The starting design is a 74-residue helical minibinder that rests mainly its third and fourth helices against a DUF3969 family protein from Bacillota.

Target sequence: MKLIIEIDNDTYLQSYLSILSIGVLECLEKKLISYDDAMNILYFPGIIDKFEEIFPDLGNALHLGTELEDVAELIPEKLAQSICEIRKLNSKSIKFDASKKQHVFYKLI

Starting binder sequence: MSEKEEKEVERELKNAKTIKEAGLVLQRFAPVKTPKEYLEYIDKYAKEQVGDPEGQKKFAKELVKAGKEALAAQ

Predicted complex (target, then binder):
């Protein structure tokens, strides 16, 4: 089974990924997932560079997300600060356009 | 922290003769640096001290531990 998610609007793309990032942070804080899981879900470098150019706050949040494991291992006393900063950037990146139609589409194949 | 203070940290790190001295220098700036900035100082110093990436990571852990222990002993 494969899920395909299509997002045809930049504002909704930025918001979708920002919401996913907040969800990932919640799961990390509650120890429901590992840092490797978070990297496999969202915080991987492959698409981050592109987002920094188009969506600076989202890109910065994702970049900081890739550093969370190092923060946890080397400077755990700053982990809460890192998570707070990522959450702030993600919250700023969530945009709502009440005049718009559906832009997020799910396909099971 | 000012650019002058950052250059002072770099100078003190260069002059540090033990891992405890270097760790104490880094601990003095921990409250004023973001996690990203603090991690950058740690990584830069480890690269200067150890040539291989795995050794650099191990050294970074020892550096922070030594600094915290030295600070707690004051």
């Amino acid at each position: 089974m494969k899920l395909i998610i299509e997002i045809d609007n930049d504002t909704y793309l930025q918001s979708y990924l920002s919401i996913l990032s907040i969800g990932v942070l919640e799961c990390l804080e509650k120890k429901l997932i590992s840092y490797d899981d978070a990297m496999n879900i969202l915080y991987f470098p492959g698409i981050i560079d592109k987002f920094e150019e188009i969506f600076p706050d989202l890109g910065n949040a994702l970049h900081l997300g890739t550093e969370l494991e190092d923060v946890a291992e080397l400077i755990p006393e700053k982990l809460a600060q890192s998570i707070c900063e990522i959450r702030k950037l993600n919250s700023k990146s969530i945009k709502f356009d009440a005049s718009k139609k559906q832009h997020v589409f799910y396909k099971l194949i | 922290m000012s650019e002058k203070e950052e250059k002072e940290v770099e100078r003190e790190l260069k002059n540090a003769k033990t891992i405890k001295e270097a760790g104490l220098v880094l601990q003095r700036f921990a409250p004023v640096k973001t996690p990203k900035e603090y991690l950058e100082y740690i990584d830069k110093y480890a690269k200067e001290q150890v040539g291989d990436p795995e050794g650099q990571k191990k050294f970074a852990k020892e550096l922070v531990k030594a600094g915290k222990e030295a600070l707690a002993a004051q």

All structures and binding effects described here are computed, and however reasonable they look, none has been measured.

The backbones of binder Ala30 and Lys33 hydrogen-bond to target Lys78. On the binder's third helix, Pro35 sits against target Lys78, Gln81 and Ser82, while Lys36 touches Leu64 and pairs with Glu67. Binder Tyr38 leans on target Ile75 and Lys78, and Leu39 on Asp70 and Leu74. On the fourth helix, Ala60 and Lys61 meet target Leu74, while Lys57 and Lys68 form salt bridges with target Glu73 and Glu77, respectively. Each variant is compared with its parent, the best design up to that point.

Binder Lys33, in a loop, holds target Lys78 through its backbone. Is K33M an upgrade over the starting design? Yes, a large predicted upgrade, and it becomes the parent. Met33 keeps the hydrogen bond, and binder Lys61 gains a salt bridge with target Glu73. Removing a positive charge near Lys78 may help, since the methionine adds no contact itself.

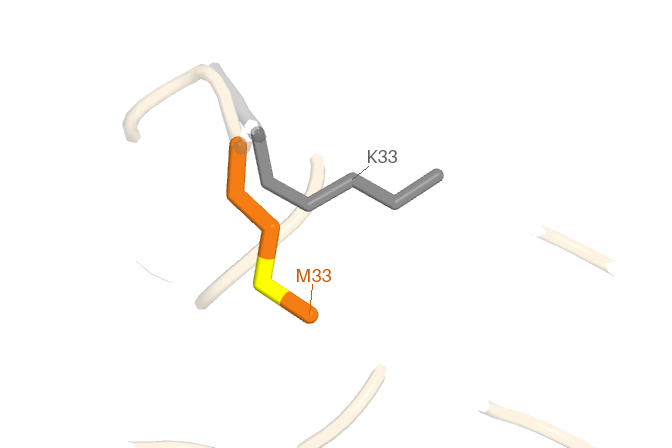
K33M, with the old side chain gray and the new one orange; target residues, blue in close-ups, are too distant to appear here. In every panel, a dashed line is a polar contact in that particular model; the text counts only contacts that most of the models share.

Binder Asp43, on the third helix, has no steady partner on the target. Is the D43R variant a poorer binder than the parent? No, it is predicted to be better, and it is carried forward. Arg43 forms salt bridges with target Glu67 and Asp70, so reversing the charge probably turns an acidic patch into a source of attraction.

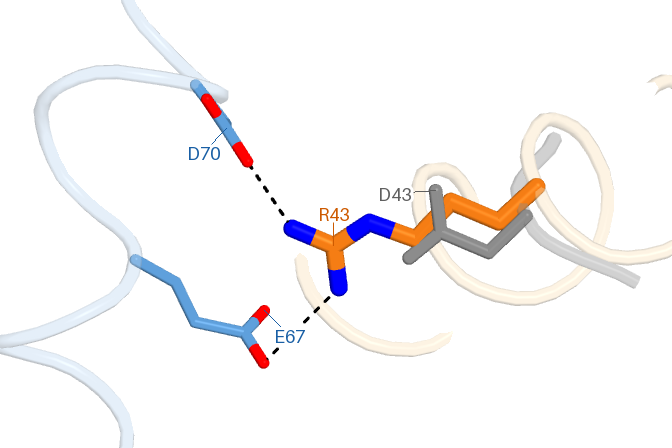
D43R with target Glu67 and Asp70.

Binder Leu39 now lies against target Glu67, Asp70, Val71, Leu74 and Ile75. Is it correct to say that L39V outperforms the parent? No, it is predicted to underperform by a wide margin. Val39 reaches only Asp70 and Val71, binder Lys61 loses target Glu73, and binder Glu40 comes near the like-charged target Glu67. The shorter, branched side chain seems to seat the helix less well.

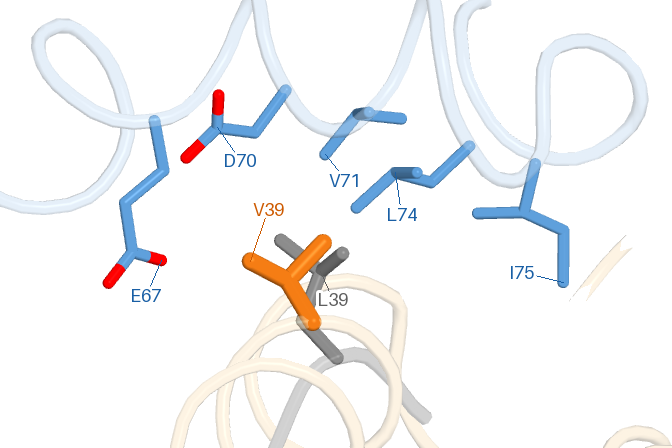
L39V with target Glu67, Asp70, Val71, Leu74 and Ile75.

Binder Val64, on the fourth helix, only grazes target Leu74. If you need a binder at least as good as the parent, does V64A clear that bar? No, its predicted binding falls short. Ala64 settles against Leu74, but binder Lys36, Tyr38 and Leu39 lose touch with target Leu64, Lys78 and Ile75, respectively. Valine may act as a spacer that keeps the neighboring helix aligned.

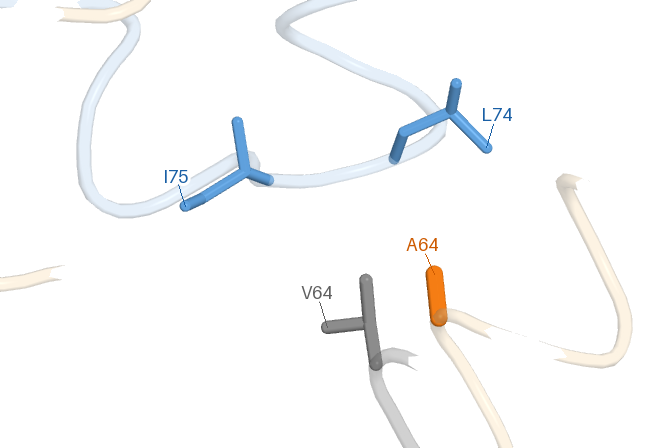
V64A with target Leu74 and Ile75.

Binder Ala60 rests on target Leu74. How does the A60L variant bind compared with the parent? It is predicted to bind more weakly. Leu60 still meets Leu74, now joined by binder Val64, but binder Tyr38 loses target Lys78, and Leu39 loses Val71 and Ile75. Leucine's particular shape may nudge the third helix out of position.

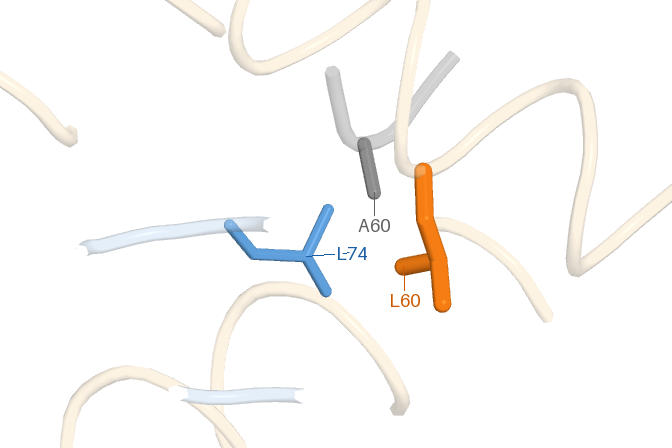
A60L beside target Leu74.

Binder Tyr38 lies against target Ile75 and Lys78. If you are deciding whether to order Y38D, should you expect better or worse binding than the parent's? Better; predicted binding improves, and this variant becomes the parent. Asp38 keeps the Ile75 contact and forms a salt bridge with Lys78. That pairing apparently outweighs binder Leu39 drawing away from target Val71 and Ile75.

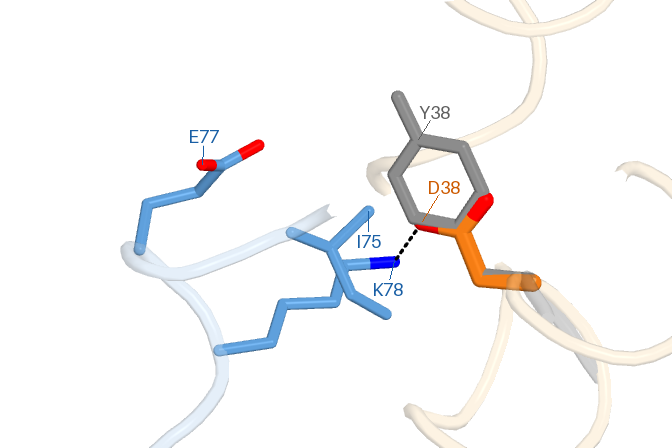
Y38D with target Ile75, Glu77 and Lys78.

With binder Asp38 now touching target Ile75 and paired with Lys78, is D38E an upgrade? No, it is computed to be a sideways move, so Asp38 stays. Glu38 keeps both interactions, and binder Leu39 regains target Val71 and Ile75. However, the longer acid also approaches target Glu77, and that repulsion may cancel the added packing.

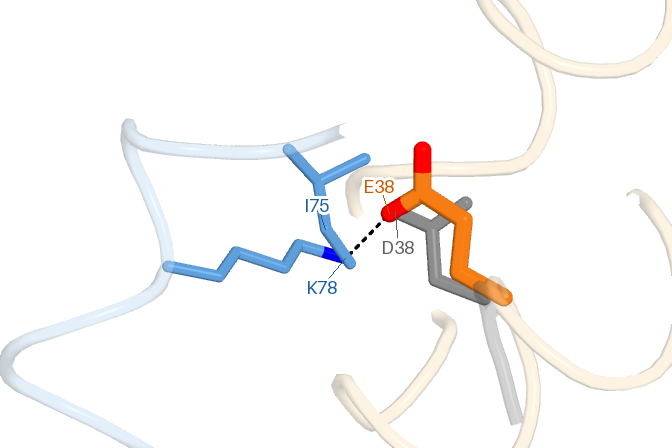
D38E with target Ile75 and Lys78.

In this parent, binder Leu39 contacts target Glu67, Asp70 and Leu74. Is the L39S variant a poorer binder? Yes, it is modelled as poorer. Ser39 merely brushes Glu67, Asp70, Val71 and Ile75, and binder Glu40 again comes close to Glu67. A small polar side chain probably leaves bare the surface that leucine covers.

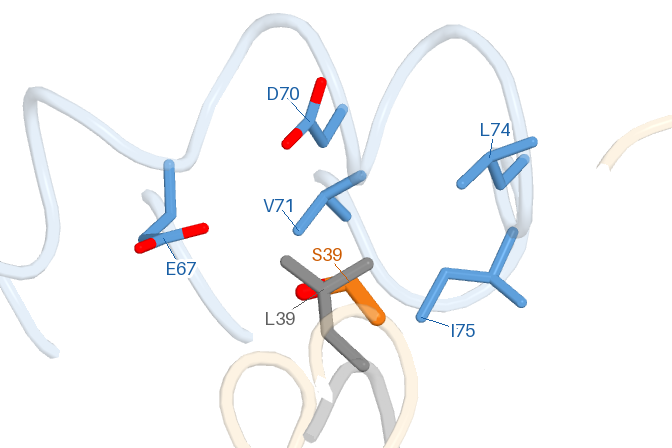
L39S with target Glu67, Asp70, Val71, Leu74 and Ile75.

Binder Ala60 offers target Leu74 only a methyl side chain. Is it fair to say that A60I outperforms the parent? No, predicted performance is on par, and alanine stays. Ile60 touches Leu74, while binder Leu39 gains target Ile75 and binder Lys61 loses Leu74, perhaps an even trade. Size alone seems not to explain this position, since leucine fares worse, albeit in a different parent.

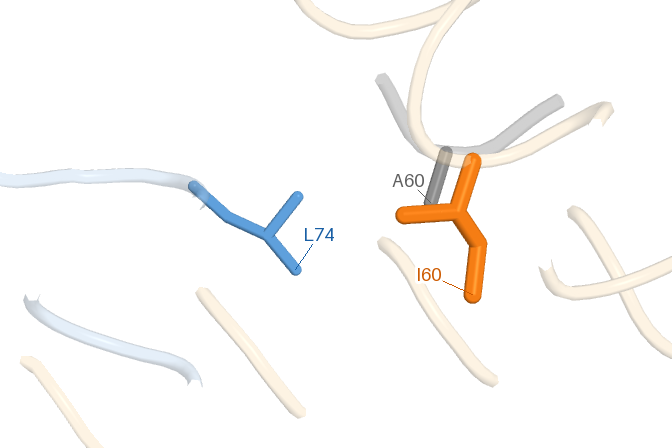
A60I beside target Leu74.

L39H puts a polar ring where binder Leu39 meets target Glu67, Asp70 and Leu74. Is this variant at least as good as the parent? Yes, it is predicted to match it, though it is not carried forward. His39 lies against Glu67 and Asp70 and hydrogen-bonds to the latter, while binder Asp38 adds packing against target Lys78. These gains may offset the loss of the Leu74 contact and of binder Arg43's salt bridges.

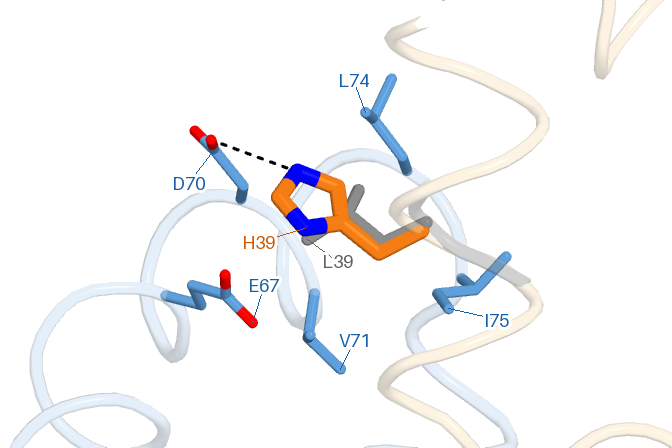
L39H with target Glu67, Asp70, Val71, Leu74 and Ile75.

L39P replaces the same leucine, facing target Glu67, Asp70 and Leu74. How does its binding compare with the parent's? It is computed to be far weaker. Pro39 touches only target Val71. Binder Lys36 gains target His63, but Pro35 loses Lys78 and Glu40 nears Glu67. Lacking a backbone amide hydrogen, proline may distort the helix as well as giving up leucine's reach.

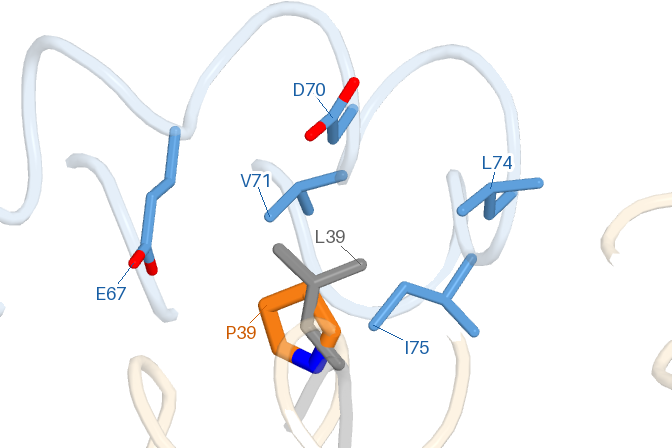
L39P with target Glu67, Asp70, Val71, Leu74 and Ile75.

Binder Lys36 leans on target Leu64. Would ordering K36R get you a better or worse binder? Neither; predicted binding is about the same, and the parent stands. Arg36 touches target His63 and Leu64 and hydrogen-bonds to Asn60 and His63. The new bonds may do little more than replace ones these groups make with water.

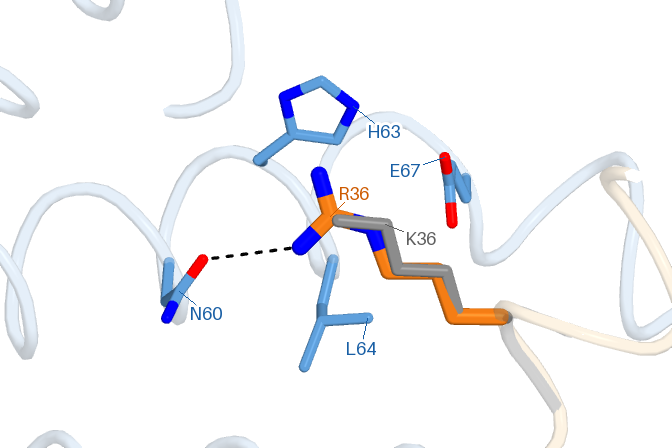
K36R with target Asn60, His63, Leu64 and Glu67.

L39F offers an aromatic ring to target Glu67, Asp70 and Leu74, the partners of binder Leu39. Is it an upgrade? No, it is a predicted downgrade. Phe39 keeps those partners and binder Lys36 pairs with Glu67, but binder Glu40 also approaches Glu67, and Lys61 loses Leu74. The bulky ring may fit only by shifting its neighbors.

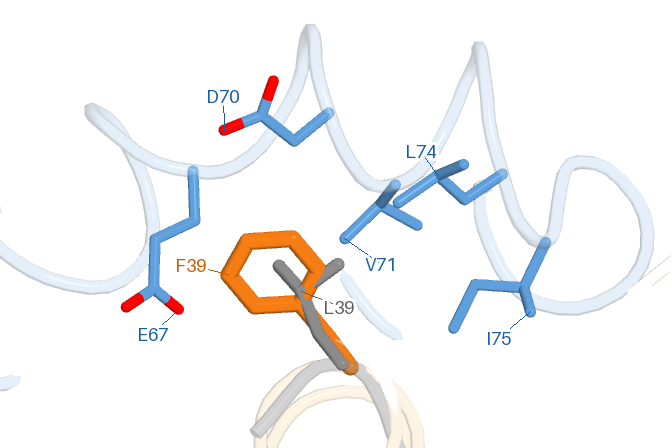
L39F with target Glu67, Asp70, Val71, Leu74 and Ile75.

Binder Pro35, early in the third helix, nestles against target Lys78, Gln81 and Ser82. Is P35Q a poorer binder than the parent? Yes, it is expected to be poorer. Gln35 touches Lys78 and Ser82 and hydrogen-bonds to Gln81, while binder Lys36 loses target Leu64. Proline's compact, rigid ring is probably worth more here than the hydrogen bond.

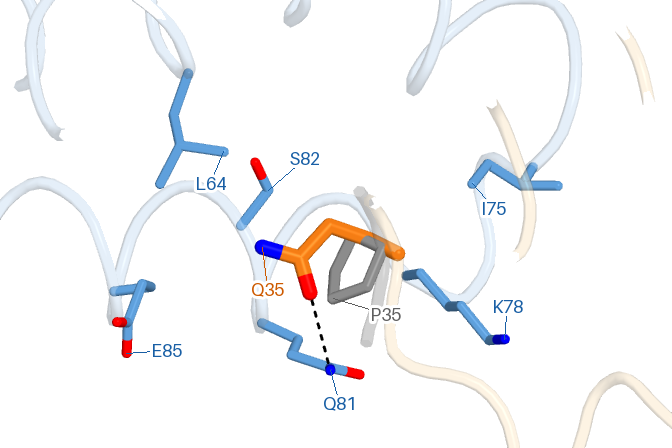
P35Q with target Leu64, Ile75, Lys78, Gln81, Ser82 and Glu85.

Binder Lys61 lies along target Glu73 and Leu74, forming a salt bridge with the former. Is it accurate to say that K61M outperforms the parent? No, computed performance is level, and lysine stays. Met61 keeps only Leu74, but binder Lys57 takes over the pairing with Glu73, which may compensate.

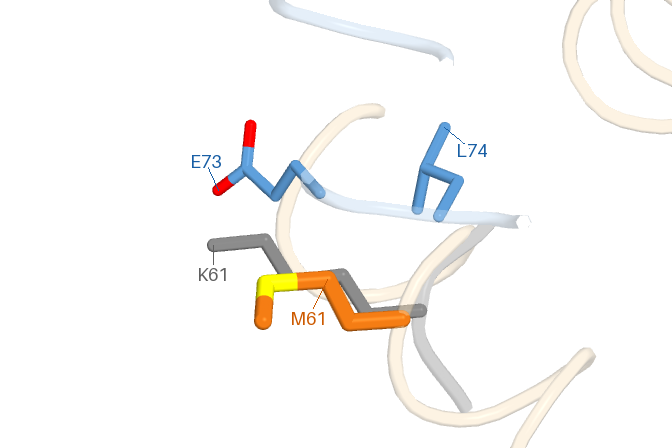
K61M with target Glu73 and Leu74.

P35K puts a long, charged side chain where binder Pro35 meets target Lys78, Gln81 and Ser82. Does it clear the bar set by the parent? No, it is predicted to fall far short. The variant cannot be placed reliably on the target, so its contacts are unknown. Repulsion from Lys78 and loss of the rigid ring are possible causes.

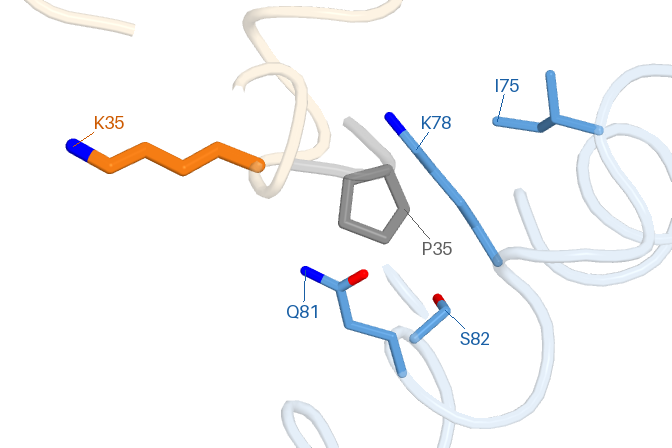
P35K laid onto the parent's pose, with target Ile75, Lys78, Gln81 and Ser82.

K61W exchanges the binder lysine touching target Glu73 and Leu74 for a broad ring. How does this variant bind relative to the parent? It is modelled to bind about equally, and is not kept. Trp61 rests on Leu74 with no substitute salt bridge, suggesting that the Glu73 pairing is dispensable.

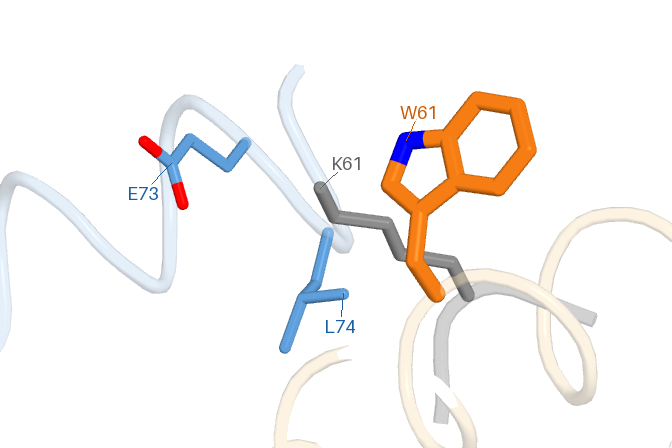
K61W with target Glu73 and Leu74.

Binder Lys57, on the fourth helix, only skims target Glu73 in the parent. If you order K57E, does binding improve or drop? Neither; it is predicted to stay about the same, so Lys57 remains. Glu57 makes no lasting contact, and can probably turn toward solvent to avoid the like charge.

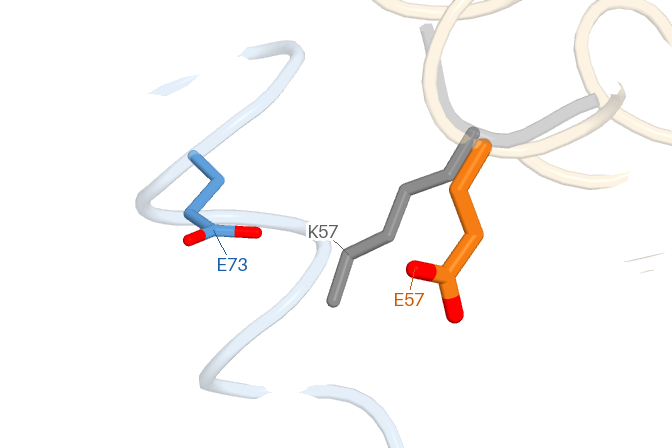
K57E with target Glu73.

L39K brings a positive charge to where binder Leu39 contacts target Glu67, Asp70 and Leu74. Is it an upgrade over the parent? No, it is a large predicted downgrade. Lys39 forms salt bridges with both acids but leaves Leu74. Binder Arg43 loses Glu67 and gains Leu74, Lys61 loses Leu74, and Glu40 approaches Glu67. Lysine seems to compete with Arg43 while sacrificing nonpolar packing.

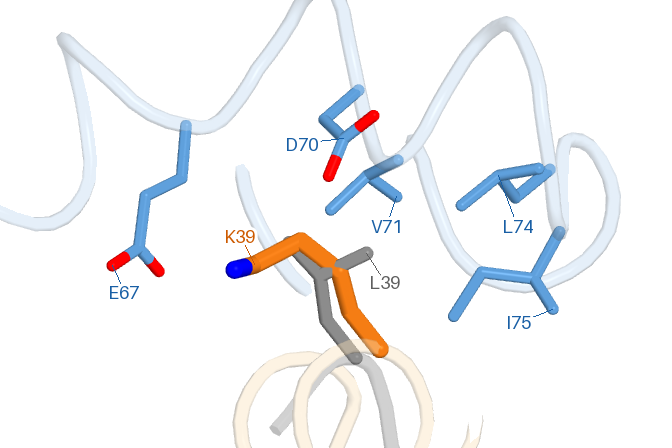
L39K with target Glu67, Asp70, Val71, Leu74 and Ile75.

The best design overall is K33M/Y38D/D43R, predicted to bind far better than the start, with a confidently modelled interface.

Final binder sequence: MSEKEEKEVERELKNAKTIKEAGLVLQRFAPVMTPKEDLEYIRKYAKEQVGDPEGQKKFAKELVKAGKEALAAQ

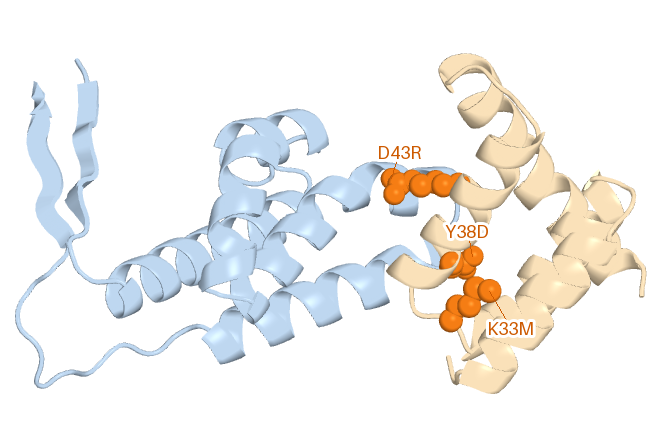
The final complex, with the target pale blue, the binder pale orange and the side chains that differ from the start as orange spheres.

Against this target, the predictions favor complementary charges around a snug contact with Leu74 and Ile75. Target Lys78 is best met by backbone hydrogen bonds from binder positions 30 and 33, neutral methionine rather than lysine at 33, and either acid at 38. Target Glu67 and Asp70 favor arginine at binder position 43. For packing, the binder does well with rigid Pro35, Leu39 and Val64, and alanine suffices at 60. Positions 36, 57 and 61 tolerate the replacements tried without gaining from them.

The predictions argue against glutamine or lysine at binder position 35, leucine at 60 and alanine at 64. Position 39 is especially selective: of the replacements tried, only histidine matches leucine, and all the others bring binder Glu40 near target Glu67. A new salt bridge or hydrogen bond is therefore best judged together with whatever it displaces.